The target is a barstar (barnase inhibitor) domain-containing protein.

Target sequence: MKNKIHYILKQNIDEILSSEDFVILFDGKKIRNKNELFSFLEETMDLPDSDNWSSLIDWLTDLSWLKADKYAFVFDNYNSFLADDFVSKELFLEILKEDVLPWWENDAKKYVVGGVAKSFQVYIIKND

Starting minibinder: MLEDLSAEELAAERKRLLRAVGFPVDEEVFSPHRIARKIPRYLGGDAAEAFVRLFARYARARSARRRR

Folding the sequences together gives this model.
């Protein structure tokens, strides 16, 4: 299964998600800058810390403490998400696309002893 | 041994390894996947694969240190 960033209509999200998904819902109206993003992720995903981007990548390519095989990042109100911090918005989406999604699709099972592939999908809800 | 290094020492050791093979670590965000794509430019096949495994192992050891 290919891990990717999807752009979807809000009415379609319920048919896409299953009870097996570890779902993180990003409300863009509530996450305005990098610090709020890191605090949100630390709280919702039980991250070991929320110090910097390199640590975040380490955590999102590990996930061993969460015990789930399917992950869904769902963005609502995306235009408001990190609206005060465009550099962080671009970098976070780049990290998901270039570092996290491909790692779980192909590399974890190749490079980690006992590693398995995981479904990790990103859904950006279009405003309409 | 990896068990003897702190989380900070593990992060520093990963940067040292990247610099040793010629990566411009100060200019890029790095991840196990990006290293897996780029490392064959610097190392032969088996060595490249071993490097990626080591790089990922340091990340997981660091995660374990933080979680206790």
């Amino acid at each position: 299964m290919k891990n990717k960033i999807h752009y979807i209509l809000k009415q379609n999200i319920d048919e896409i998600l299953s009870s097996e998904d570890f779902v993180i819902l990003f409300d863009g109206k509530k996450i305005r800058n990098k610090n709020e993003l890191f605090s949100f992720l630390e709280e919702t995903m039980d991250l070991p810390d929320s110090d910097n981007w390199s640590s975040l990548i380490d955590w999102l390519t590990d996930l061993s403490w969460l015990k789930a095989d399917k992950y869904a990042f769902v963005f609502d109100n995306y235009n408001s998400f990190l609206a005060d911090d465009f550099v962080s918005k671009e970098l976070f989406l780049e990290i998901l696309k270039e570092d996290v999604l491909p790692w779980w699709e192909n590399d974890a099972k190749k490079y980690v002893v006992g590693g398995v592939a995981k479904s990790f999908q990103v859904y950006i809800i279009k405003n309409d | 041994m990896l068990e003897d290094l702190s989380a900070e020492e593990l992060a520093a050791e990963r940067k040292r390894l990247l610099r040793a093979v010629g990566f411009p670590v100060d200019e890029e965000v790095f991840s196990p996947h990006r290293i897996a794509r780029k490392i064959p430019r610097y190392l032969g096949g088996d060595a490249a694969e071993a490097f990626v495994r080591l790089f990922a192992r340091y990340a997981r050891a660091r995660s374990a240190r933080r979680r206790r």

All structures here are modeled, and every effect on binding is a computed estimate that no experiment has tested.

What does the binder mutation A56V do in helix 3?

Prediction: The candidate ranks higher than the starting design and becomes the current lead. Alanine only grazes target W103, whereas valine packs against it, so the gain probably comes from better hydrophobic contact.

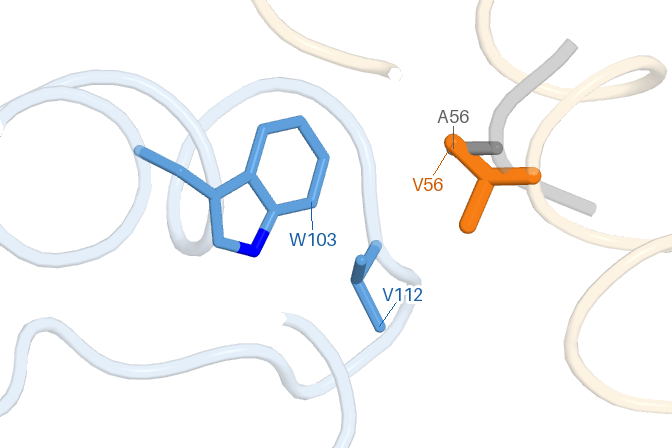
A56V near target W103 and V112, with the old side chain gray, the new one orange and target residues blue. Here and below, any dashes link polar atoms that lie close in one sampled model; the text goes by what most predictions agree on, which may be fewer bonds.

How does S31R/R60M, in a loop and helix 3, compare?

Prediction: Predicted affinity is far lower, and both mutations are dropped. Binder S31 had hydrogen-bonded to target D99 and touched I57, while binder R60 had engaged target T61, D62 and V112. The candidate cannot be placed reliably on the target, and neither mutation can be blamed alone.

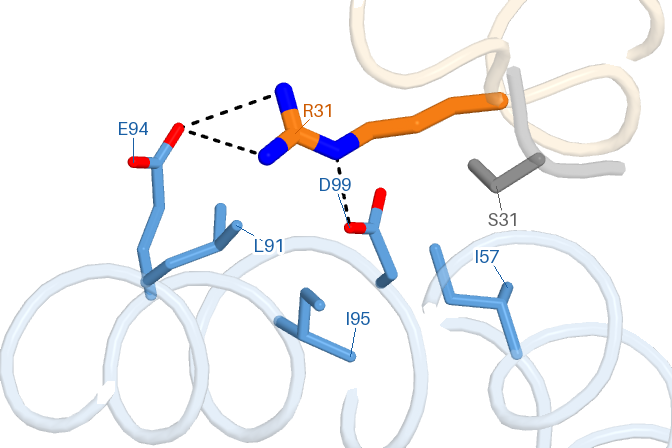
S31R with target I57, I95 and D99.

What follows from R62K in helix 3?

Prediction: The ranking is essentially unchanged, and the current lead keeps R62. Lysine reproduces arginine's hydrogen bond to target S55, salt bridge with D58 and packing against W59, suggesting that either long, positive side chain suits this spot.

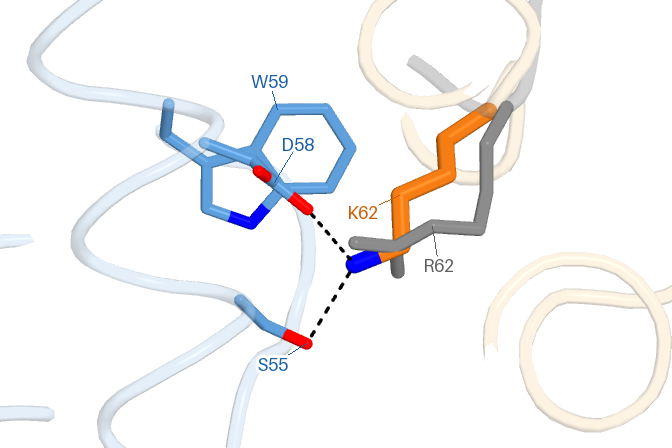
R62K beside target S55, D58 and W59.

What about R57A in the same helix?

Prediction: This is a far poorer predicted binder, so R57 stays. The arginine has no consistent target contact, yet without it the model finds no convincing binding position. The contacts do not explain this; a role in the binder's own fold or charge balance is possible.

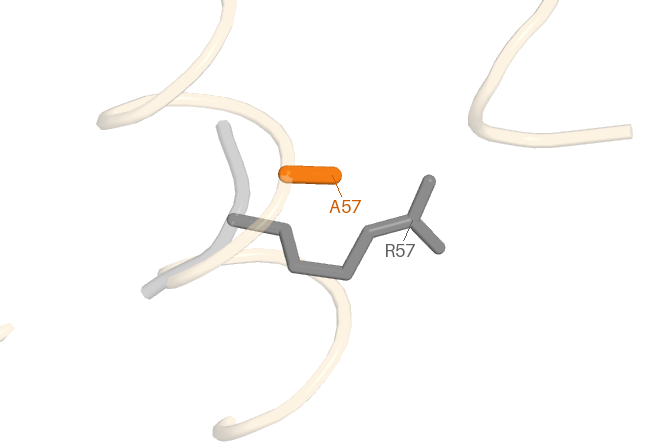
R57A, with no target residue near enough to draw.

How does A59R, also in helix 3, fare?

Prediction: It ranks far lower and is set aside. The small alanine rests against target D58. Arginine may be awkward to accommodate there, though the candidate's placement is too uncertain to tell.

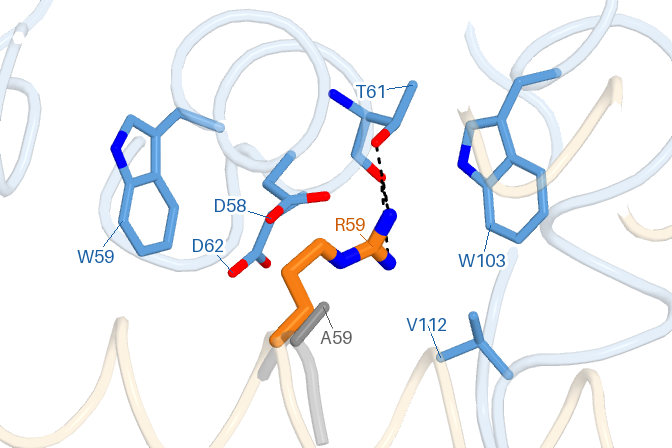
A59R among target D58, T61, D62 and W103.

What happens with R34N in helix 2?

Prediction: Predicted affinity is much lower, and R34 is retained. Arginine forms salt bridges with target E94 and D99, which a short, neutral asparagine cannot replace. That loss may be why no dependable binding arrangement emerges.

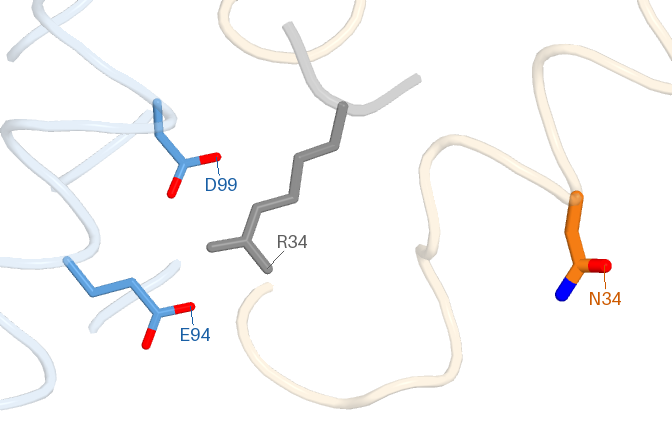
R34N laid onto the earlier design's pose, with target E94 and D99.

Where does R60V, in helix 3, rank?

Prediction: It is about level with the current lead, which stands. Valine still touches target V112 but gives up arginine's salt bridge with D62 and hydrogen bond to the T61 backbone. Shifts elsewhere, including new packing of binder V56 against target Y111, may compensate.

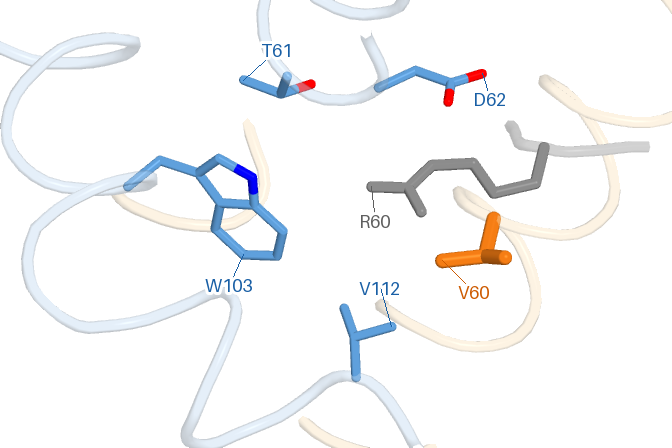
R60V near target T61, D62 and V112.

What is the effect of P32T/R34V in helix 2?

Prediction: The pair makes a poorer predicted binder and is not kept. It replaces the proline lying against target W103 and the arginine paired with target E94 and D99. The new complex is too uncertain to interpret, although the result agrees with R34N in suggesting that this charge matters.

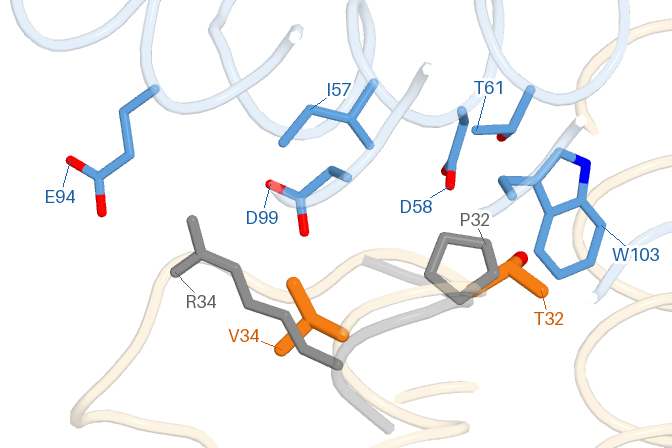
P32T/R34V with target E94, D99 and W103.

What does A36K do in helix 2?

Prediction: The candidate ranks far lower, leaving the current lead in place. Alanine sits against target Y111; with lysine, the binder has no trustworthy position on the target, so contacts cannot explain the drop.

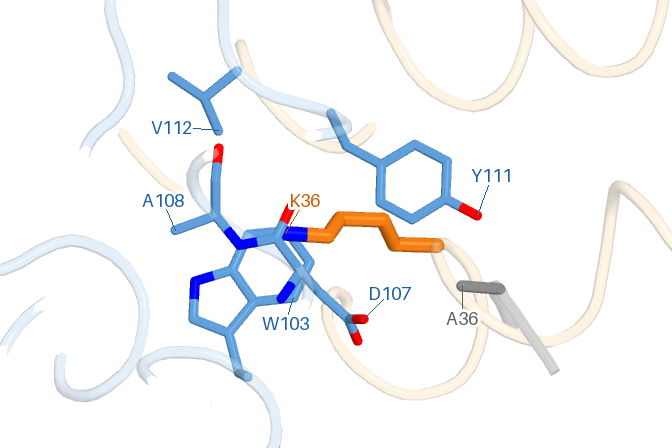
A36K laid onto the earlier design's pose, near target D107 and Y111.

How does E27D/H33R, in a loop and helix 2, turn out?

Prediction: Predicted affinity is higher, and both mutations are carried forward. At binder position 33, histidine's hydrogen bond to target D107 becomes a salt bridge. Arginine also keeps the contact with target P102, reaches D99 and W103, and hydrogen-bonds to the E98 backbone. Binder V29 and F30 now meet target W53 and S54, respectively. Binder residue 27 has no lasting target contact in either form, but neither mutation is tested separately.

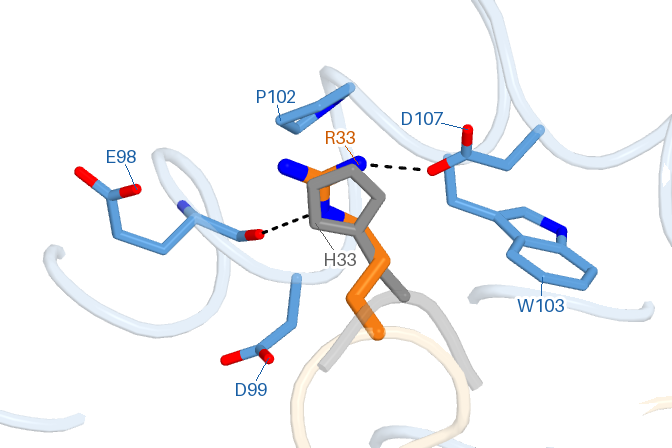
H33R with target E98, D99, P102, W103 and D107.

And A36K on this background?

Prediction: It ranks higher and joins the current lead. Where alanine now only brushes target Y111, lysine packs against it and forms a salt bridge with D107. Binder E49 also gains a hydrogen bond to target Y111. The same mutation ranked far lower before E27D/H33R, which may have seated the binder in a way that accommodates lysine.

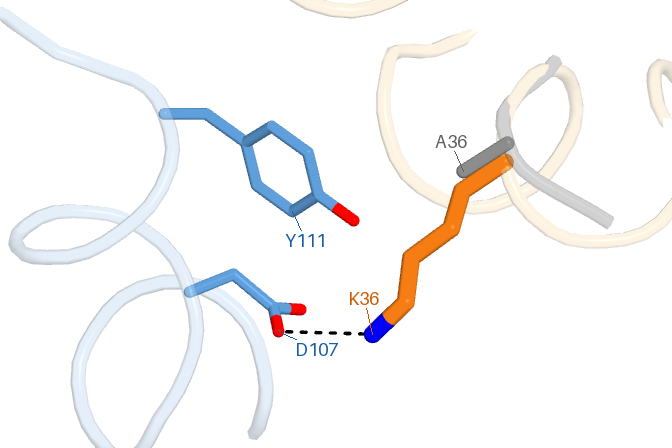
A36K beside target D107 and Y111.

What comes of V52M in helix 3?

Prediction: The result is a much poorer predicted binder, and valine stays. Both side chains lie against target Y111, while binder A59 loses its contact with target D58. So small a change in contacts does not readily account for so large a drop.

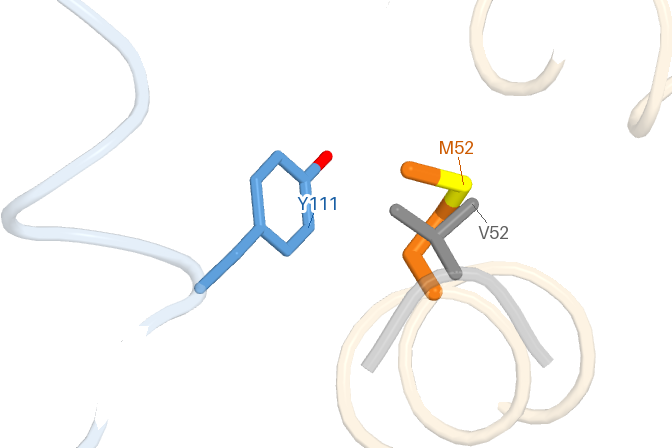
V52M next to target Y111.

How does R66M, near the end of helix 3, compare?

Prediction: Predicted affinity is higher, making this the current lead. Methionine gives up the salt bridge with target D49 but still packs against P48 and D49, and adds W59. Nonpolar contact with the tryptophan seems to outweigh that loss, along with the loss of binder R62's salt bridge to target D58.

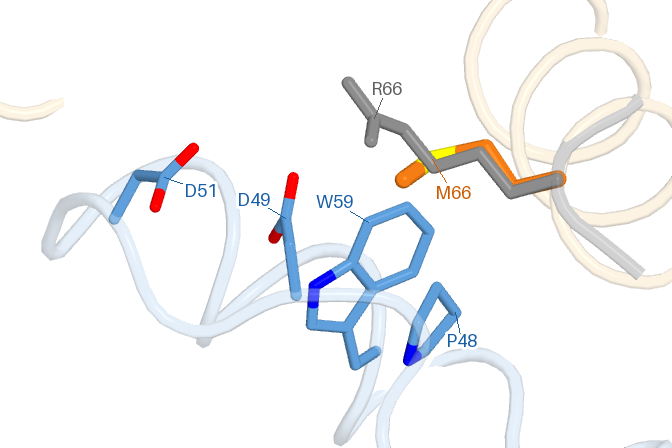
R66M with target P48, D49 and W59.

What about R62Q, one turn earlier?

Prediction: It ranks lower and is discarded. In the current lead, arginine pairs with target D49, hydrogen-bonds to S55 and leans on W59; glutamine merely skims target D58. Together with R62K, this suggests a need for reach and positive charge.

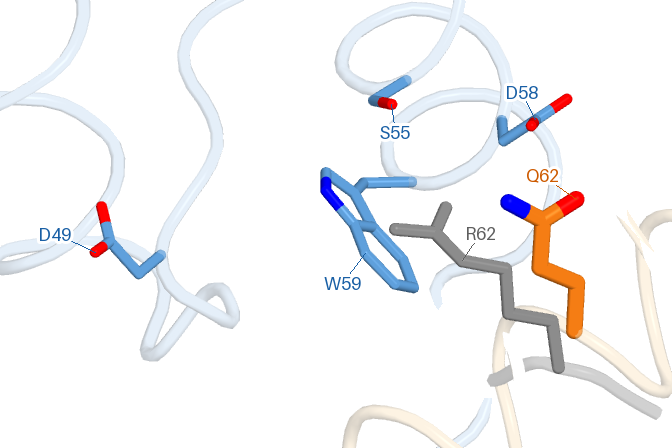
R62Q near target D49, S55, D58 and W59.

What does Y58F/A59R do in helix 3?

Prediction: Predicted affinity is lower, so neither mutation is adopted. Binder residue 58 makes no regular target contact either way. Arginine keeps alanine's contact with target D58 and adds hydrogen bonding to T61 and packing against W103. However, binder K36 loses its salt bridge with target D107 and its packing against Y111, so local gains may come at a cost elsewhere.

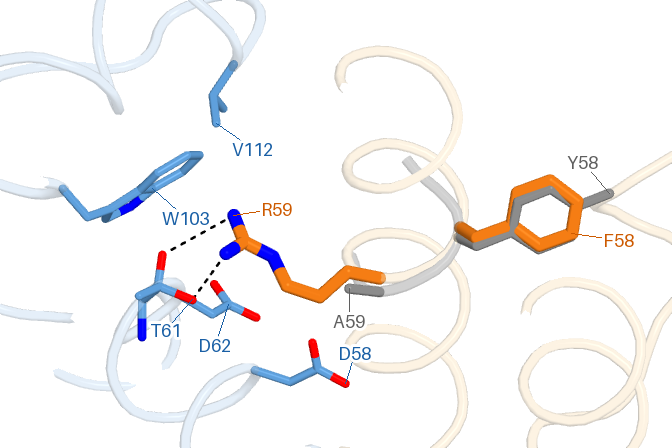
Y58F/A59R with target D58, T61 and W103.

How does V52I/V56M fare in the same helix?

Prediction: This better predicted binder becomes the current lead. Isoleucine maintains valine's contact with target Y111, while methionine extends the packing from target W103 to V112. Binder R62 regains its salt bridge with target D58, though binder K36 loses its own with target D107. Fuller coverage of the hydrophobic patch is a plausible cause, with credit going to the pair.

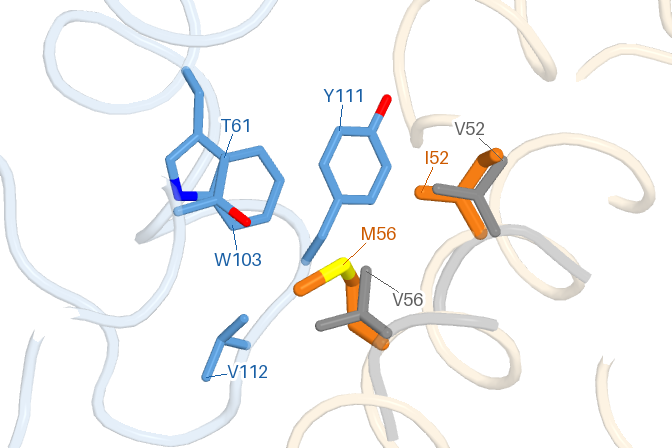
V52I/V56M beside target W103, Y111 and V112.

What happens with R53M, also in helix 3?

Prediction: Predicted affinity is about the same, and R53 remains. Methionine loses the hydrogen bond to the backbone of target K110 but still lies against Y111, suggesting that this bond adds little.

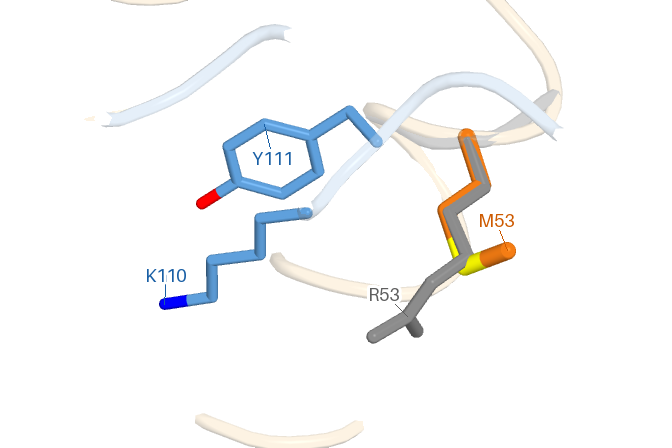
R53M with target K110 and Y111.

The best design overall carries E27D/H33R/A36K/V52I/A56M/R66M. It ranks far higher than the start, and its interface is modeled with confidence.

Final sequence: MLEDLSAEELAAERKRLLRAVGFPVDDEVFSPRRIKRKIPRYLGGDAAEAFIRLFMRYARARSARMRR

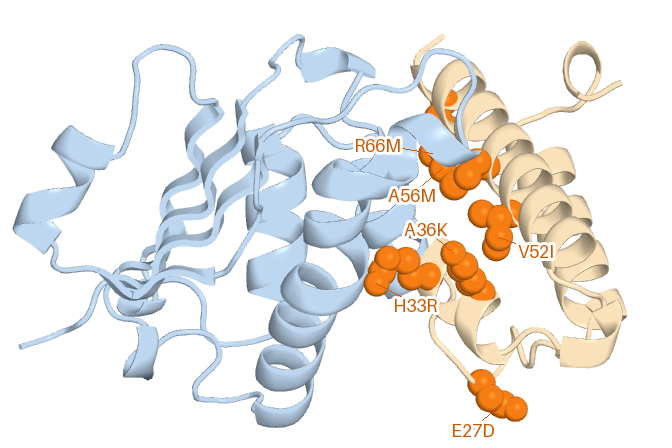
The final complex, with the target pale blue, the binder pale orange and side chains that differ from the start as orange spheres.

What does this target want from a binder?

The predictions favor positive side chains at several acidic sites: binder R34 facing target E94 and D99, arginine or lysine at binder position 62 near target D58, and binder R33, introduced alongside D27, reaching target D107. Not every salt bridge is needed, since valine does about as well as arginine at binder position 60.

They also favor nonpolar packing on the target's aromatic residues. That means valine or methionine at binder position 56 against target W103, methionine at binder position 66 against target W59, and a branched valine or isoleucine at binder position 52 against target Y111. Binder I52 and M56 are supported only as a pair.

In the binder, the predictions argue against neutral replacements for R34 or R62, methionine at 52, arginine at 59, and trimming R57 to alanine despite its lack of target contacts. Binder S31 and P32 are safest left alone, though each is changed only in a double mutation. Lysine at 36 is favored only with E27D/H33R already in place.